The binder covers a patch of the molybdopterin synthase sulfur carrier subunit from Corynebacterium where hydrophobic strand residues, bordered by histidine and arginine, meet the C-terminal tail.

Target sequence: MCLVNLFNFNGTFNAKTGIVADMVEIHYFAAARAAAGLSHEQIAAPATLGELLDTVAAEHSGTTEAGMSLGEVLDRCTFLVDGKNAERAASLAGATRVDVLPPFAGG

Starting 83-residue minibinder: PNYYYWSEYDITPNAMLVFFEQYLKSKGIKIYEVTEEIIKKFLNEYAREVFEEPIPKKIFKDMKKVLTIMAKEKAKEYLESLQ

Predicted complex (target, then binder):
Amino acid sequence: MCLVNLFNFNGTFNAKTGIVADMVEIHYFAAARAAAGLSHEQIAAPATLGELLDTVAAEHSGTTEAGMSLGEVLDRCTFLVDGKNAERAASLAGATRVDVLPPFAGG
Amino acid sequence: PNYYYWSEYDITPNAMLVFFEQYLKSKGIKIYEVTEEIIKKFLNEYAREVFEEPIPKKIFKDMKKVLTIMAKEKAKEYLESLQ
Repeated sequence: MCLVNLFNFNGTFNAKTGIVADMVEIHYFAAARAAAGLSHEQIAAPATLGELLDTVAAEHSGTTEAGMSLGEVLDRCTFLVDGKNAERAASLAGATRVDVLPPFAGG
Repeated sequence: PNYYYWSEYDITPNAMLVFFEQYLKSKGIKIYEVTEEIIKKFLNEYAREVFEEPIPKKIFKDMKKVLTIMAKEKAKEYLESLQ
């Protein structure tokens, strides 16, 4: 039961566009949601988590109430890739979901 | 991937636990000192800060139950690591 020929079709048929590229859904919480201006979005998955984070930091110009950019918020975040803690060097191959979890301190 | 989460808030237990552990650290509370009241306070503050709305009673009870189990597991791991 080998699906090697299906592997070659996964998002690579049209390398010039992003329409069939592998997609990952990035989810923002708390300060990251405020800075990004939305709760989640689908993005063509680059090779690593760090590249994904750099892309979204460049694409969003919003700020938190304290004036922090998304890039500044991301520098302080914990990240989960498919529910598991990940660092910027982590591969996004086969990943479907990234959670962006800023520092949380109650009240 | 097929993993448990609260779809109404787009959050998983693992993500919630990350926030909860950060909350405990900010209050100087050790994982083995966690009580039901501490979890309730966290969930109320979390709802205000992250969801910007109250958590419905049914979901709140489920989150509380899940966090209680996870906190007990973490406390057990912590105490065992001291030996």

All structures and binding effects here are computed predictions, not experimental observations. At the start, the binder meets the target through its first two helices and the loop preceding them. Each design changes the current lead, the best binder so far, and is compared with it.

## Design 1

A colleague expects lysine 27 to tyrosine with phenylalanine 42 to leucine to weaken binding. Do you agree?

Yes, predicted binding falls. In the lead, Lys27 only grazes the target's terminal glycines, while Phe42 in helix 2 rests against target Phe104. Leucine may cover that ring less well, but the variant cannot be placed reliably and neither change is isolated. The starting design remains the lead.

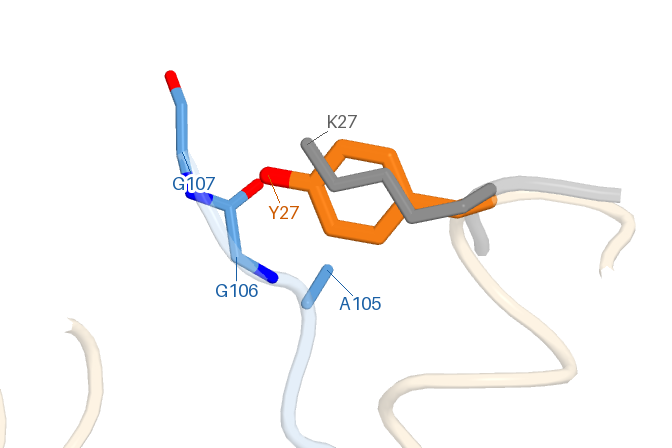
Lysine 27 to tyrosine, overlaid on the earlier pose near target Ala105, Gly106 and Gly107, with the old side chain gray, the new orange and the target blue. Dashes in these pictures mark polar contacts in a single prediction; the description keeps to bonds found in a majority of the models.

## Design 2

Is binding increased, decreased or unchanged by serine 26 to proline with valine 50 to alanine?

Greatly decreased, by prediction, so neither is kept. The lead's Ser26 lies against target Ala105, and its Val50 brushes target Ala30 and Phe104. No dependable complex emerges for the variant. Proline, lacking a backbone hydrogen-bond donor, may disrupt helix 1.

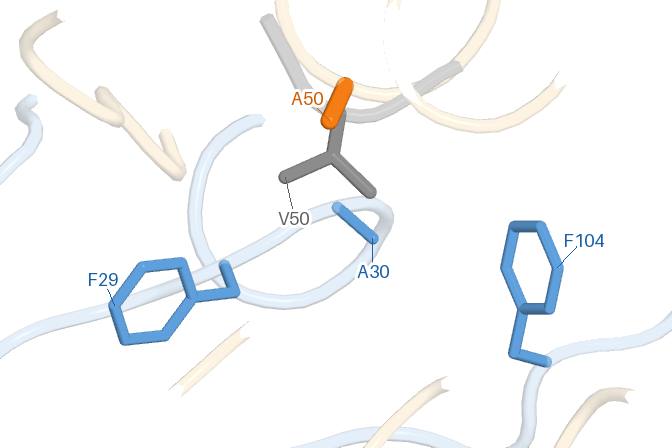
Valine 50 to alanine, overlaid on the earlier pose near target Phe29, Ala30 and Phe104.

## Design 3

Would tyrosine 23 to phenylalanine with glutamate 45 to glutamine leave binding unaffected?

No, predicted binding rises, and this becomes the current lead. Position 23 in helix 1 keeps target Phe104 but releases Gly106. Position 45 in helix 2 trades target Gly106 and a hydrogen bond to the Gly107 backbone for packing against Phe104. Binder Val50 also closes on that ring as Glu49 withdraws. Removing a hydroxyl and a charge plausibly suits its nonpolar surface, though the effects cannot be separated.

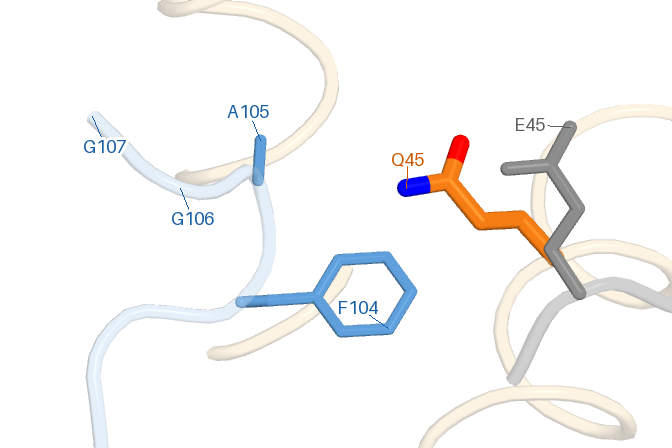
Glutamate 45 to glutamine, with target Phe104 through Gly107.

## Design 4

Gain, loss or no change from phenylalanine 42 to leucine with glutamate 49 to aspartate?

A large predicted loss, and the lead stands. Phe42 presses on target Phe104, whereas Glu49 only skims it. The variant's placement is uncertain, but a second setback involving Leu42 suggests that the binder's aromatic ring matters.

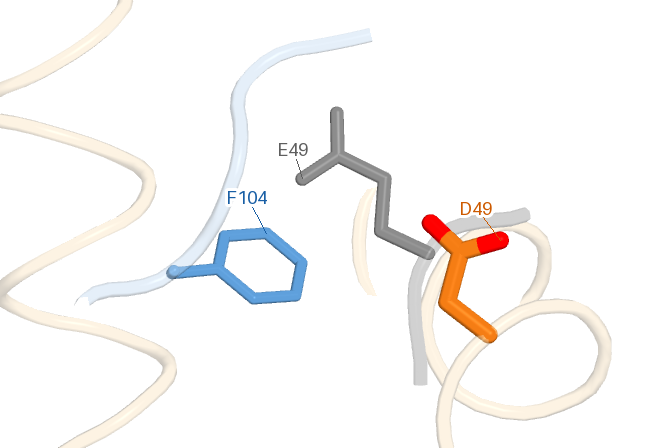
Glutamate 49 to aspartate, with target Phe104.

## Design 5

Up, down or flat: where does phenylalanine 19 to methionine send binding?

Down, in the prediction. From helix 1, Phe19 spans target Phe29, Leu101, Pro102 and Phe104, while methionine reaches only Leu101 and Phe104. A broad ring seems to bridge strands and tail better than a flexible chain. Phe19 stays.

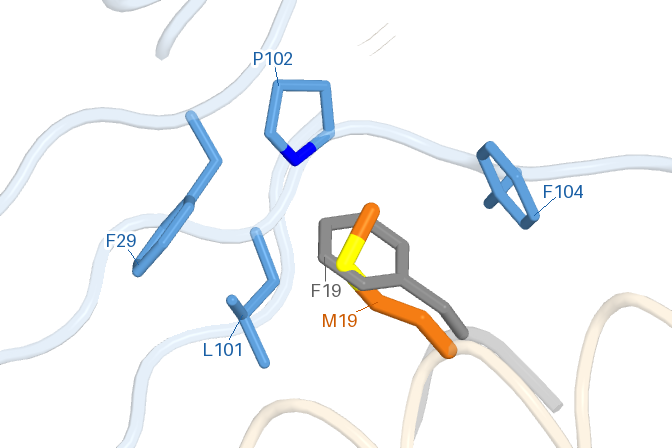
Phenylalanine 19 to methionine, with target Phe29, Leu101, Pro102 and Phe104.

## Design 6

Does glutamate 49 to serine with valine 50 to glutamate weaken binding, as a colleague thinks?

No, predicted binding is comparable, and the lead is retained. Position 49 remains peripheral. Position 50 leaves target Phe29 and Phe104 to meet Ala30 and form a salt bridge with Arg33, while binder Asp10 gains a backbone hydrogen bond to target Arg97. These polar contacts may offset the lost packing.

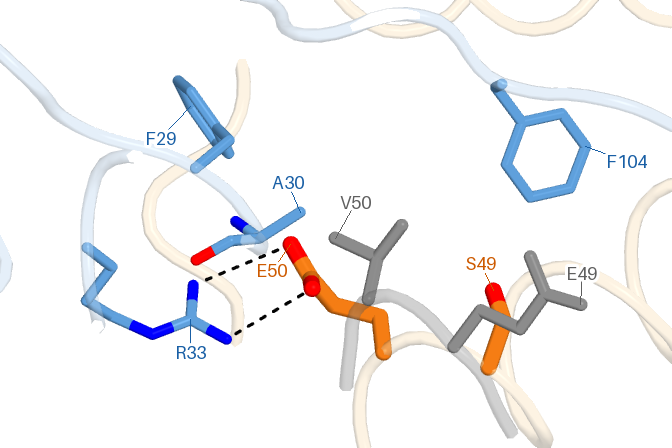
Valine 50 to glutamate and glutamate 49 to serine, with target Phe29, Ala30, Arg33 and Phe104.

## Design 7

How would you classify binding after phenylalanine 42 to glutamine: increased, decreased or unchanged?

Sharply decreased, as computed, so Phe42 stays. A polar amide replaces the ring that meets target Phe104, and no trustworthy bound arrangement is found. This single change shows that the position matters, perhaps for interface packing, the binder's own fold or both.

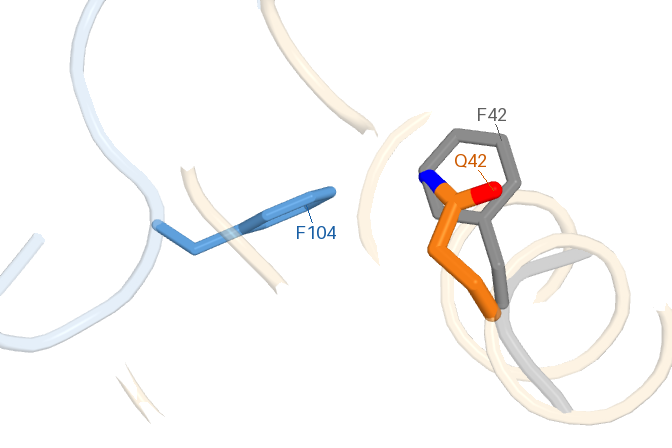
Phenylalanine 42 to glutamine, with target Phe104.

## Design 8

Is binding indifferent to glutamine 45 to methionine with valine 50 to asparagine?

No, predicted binding drops steeply, and both are discarded. Met45 hardly reaches target Phe104, against which Gln45 sits. Asn50 gives up valine's packing with target Phe29 and Phe104 and only grazes Ala30 and Arg33. Unlike glutamate, it offers no salt bridge in exchange, which may explain part of the loss.

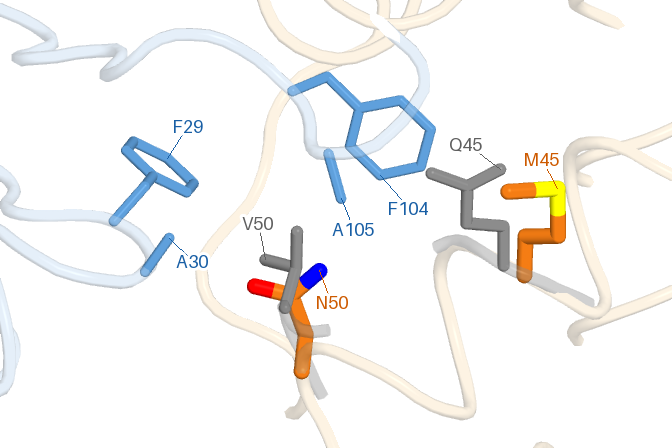
Valine 50 to asparagine and glutamine 45 to methionine, with target Phe29, Ala30, Phe104 and Ala105.

## Design 9

Does tyrosine 46 to glutamate bring a gain, a loss or no change?

A large computed loss, leaving the lead in place. Tyr46 in helix 2 merely brushes target Phe104. Glutamate packs against it, but binder Gln45 loses that ring and binder Val50 loses target Phe29. Stripping water from a charge beside a nonpolar surface probably costs more than the contact returns.

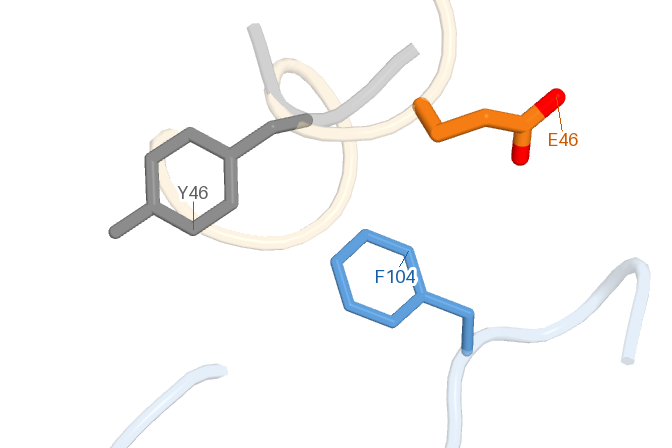
Tyrosine 46 to glutamate near target Phe104, with the old binder overlaid on the new pose.

## Design 10

Is binding up, down or flat with tyrosine 46 to leucine?

Far up, by prediction, making this the current lead. Leucine settles against target Phe104, which tyrosine only skims. Binder Asp10 gains a backbone hydrogen bond to target Arg97, although binder Phe19 loses target Pro102. Since glutamate also reaches Phe104, leucine's advantage probably lies in making the contact with a well-fitting nonpolar group.

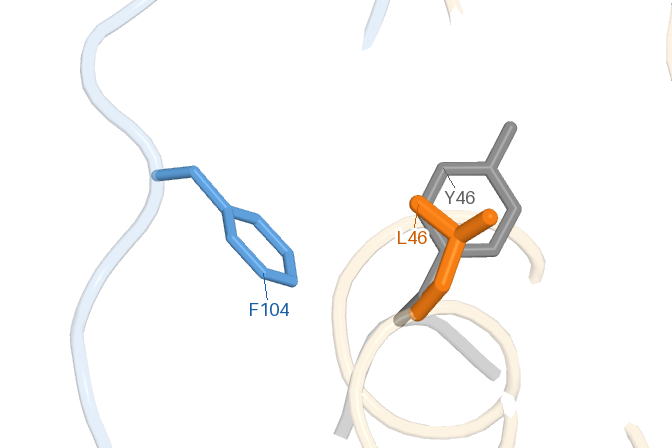
Tyrosine 46 to leucine, with target Phe104.

## Design 11

A colleague suspects that tyrosine 9 to tryptophan with leucine 46 to isoleucine impairs binding. What is your view?

The prediction agrees, by a wide margin, so neither is kept. In the binder's loop, Trp9 turns glancing contact with target Phe29 and Arg33 into packing, and Ile46 still meets target Phe104. These contacts do not explain the drop. Possible causes are binder Asp10 now approaching the like-charged target Glu25, or isoleucine's beta branch suiting the helix poorly.

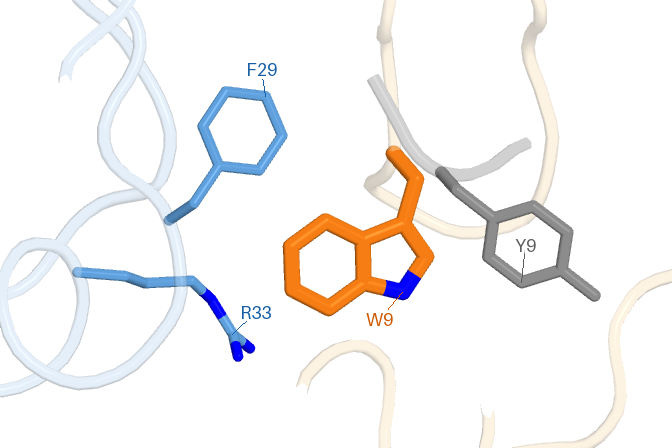
Tyrosine 9 to tryptophan, with target Phe29 and Arg33.

## Design 12

With Leu46 in place, does phenylalanine 19 to methionine leave binding increased, decreased or unchanged?

Decreased again in the model. Methionine keeps target Phe104 but loses Phe29 and Leu101. New hydrogen bonds, from binder Gln22 to target Thr78 and between the backbones of binder Phe23 and target Phe104, apparently fail to compensate. The lead keeps Phe19.

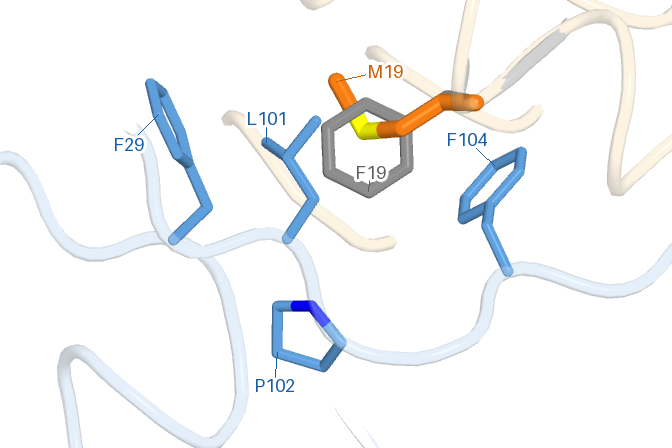
Phenylalanine 19 to methionine, with target Phe29, Leu101, Pro102 and Phe104.

## Design 13

Would binding stay the same after asparagine 2 to proline with glutamate 49 to glutamine?

No, it is predicted to improve, and both enter the current lead. Position 2 has no lasting target contact either way, and position 49 still only grazes target Phe104 and Ala105. The contacts leave this gain unexplained, though a stiffer loop or the removed charge might contribute.

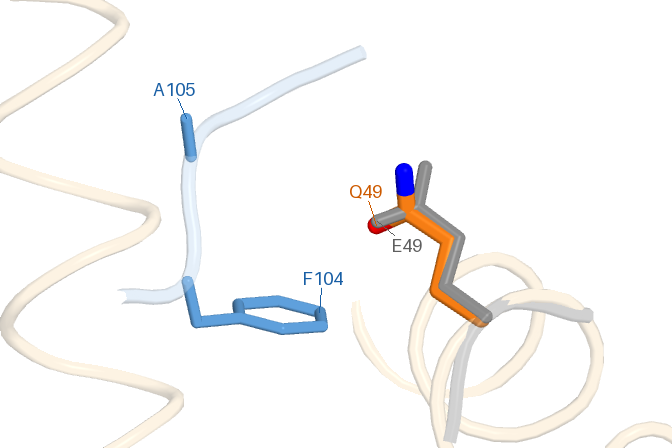
Glutamate 49 to glutamine, with target Phe104 and Ala105.

## Design 14

Gain, loss or no change from proline 56 to glutamate?

Essentially no predicted change, so the lead stands. Neither residue engages the target steadily from this loop. Elsewhere, binder Lys27 gains contact with target Gly106, while binder Asp10 loses its salt bridge to target Arg97.

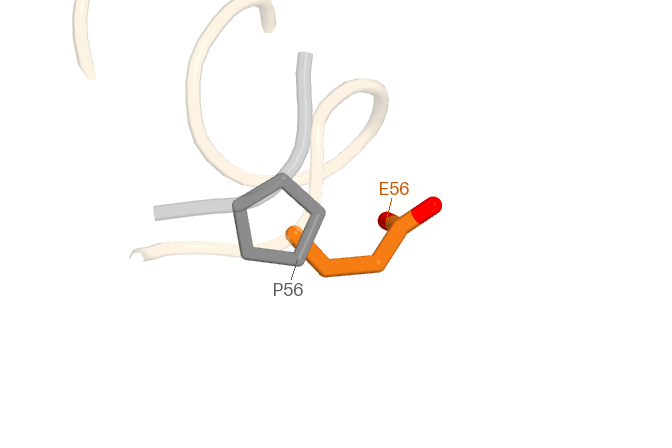
Proline 56 to glutamate, with no target residue near enough to draw.

## Design 15

Up, down or flat for tyrosine 9 to phenylalanine with leucine 46 to aspartate?

Modelled binding goes far down, and both are dropped. Position 9 loses its faint contact with target Phe29 and Arg33. Asp46 still meets target Phe104, but binder Gln45 no longer does. The resemblance to Glu46 points to the charge, although position 9 may contribute.

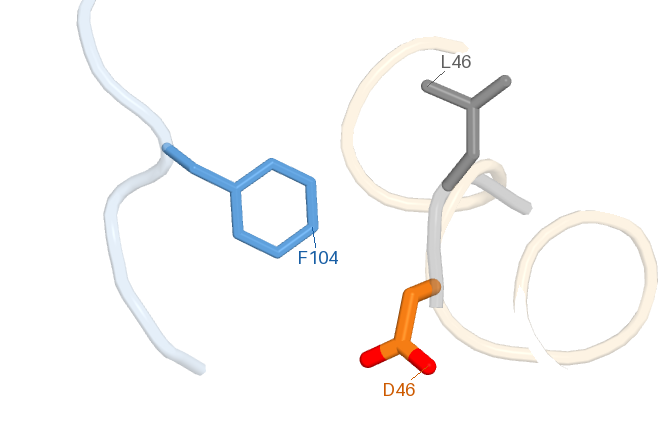
Leucine 46 to aspartate, with target Phe104.

## Design 16

Do you share a colleague's view that isoleucine 11 to glutamate with leucine 46 to glutamine weakens binding?

Yes, predicted binding is much weaker, and the lead holds. Its loop residue Ile11 covers target Phe29, and its Leu46 covers target Phe104. The variant has no reliable pose, but polar replacements plausibly undermine either hydrophobic contact.

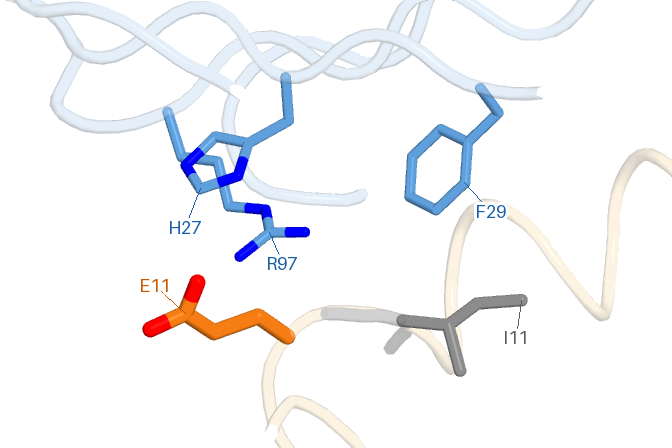
Isoleucine 11 to glutamate, overlaid on the earlier pose near target His27, Phe29 and Arg97.

## Design 17

Is binding increased, decreased or unchanged after tyrosine 9 to serine with asparagine 14 to threonine?

Greatly decreased, as computed, so neither is adopted. Ser9 lacks tyrosine's light touch on the target. In helix 1, Thr14 contacts target Leu80 but forfeits asparagine's hydrogen bond to the backbone of target Gly83. Binder Asp10 loses packing with target His27 and its backbone hydrogen bond to Arg97, and binder Val18 leaves target Leu80. Either change may loosen this edge of the interface.

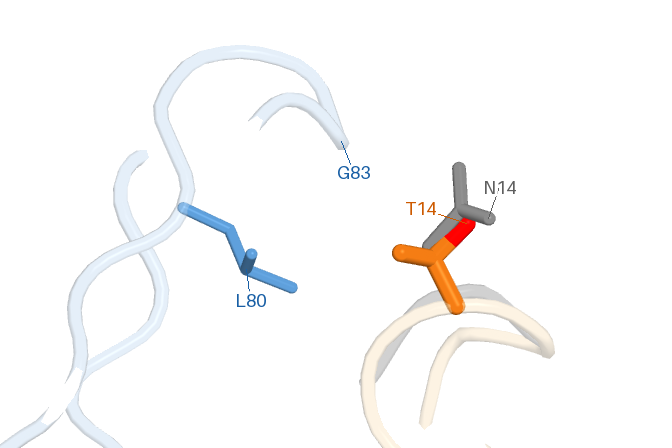
Asparagine 14 to threonine, with target Leu80 and Gly83.

## What the target wants

Design 13 is the overall best, with a confidently modelled interface and far better predicted binding than the start. It carries Pro2, Phe23, Gln45, Leu46 and Gln49.

Final sequence: PPYYYWSEYDITPNAMLVFFEQFLKSKGIKIYEVTEEIIKKFLNQLARQVFEEPIPKKIFKDMKKVLTIMAKEKAKEYLESLQ

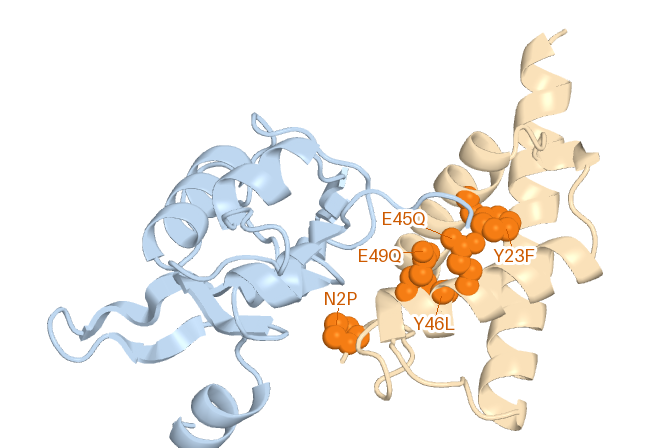
The final complex, with the target pale blue, the binder pale orange and side chains that differ from the start as orange spheres.

The predictions favor surrounding target Phe104 with uncharged, mostly hydrophobic binder residues: phenylalanine at 19 and 42 and leucine at 46, supported by Phe23 and Gln45. Binder Ile11, Phe19 and Val50 cover target Phe29, although glutamate at 50 is tolerated alongside Ser49, perhaps because it reaches target Arg33.

The favored model also retains polar contacts from binder Asp10 to target His27 and Arg97, from binder Asn14 to the target's Gly83 backbone, and from binder Gln22 to the target's Phe104 backbone, though none is tested alone. The predictions argue against acidic residues at 46, against giving up the rings at 19 or 42 and, less certainly, against proline in helix 1.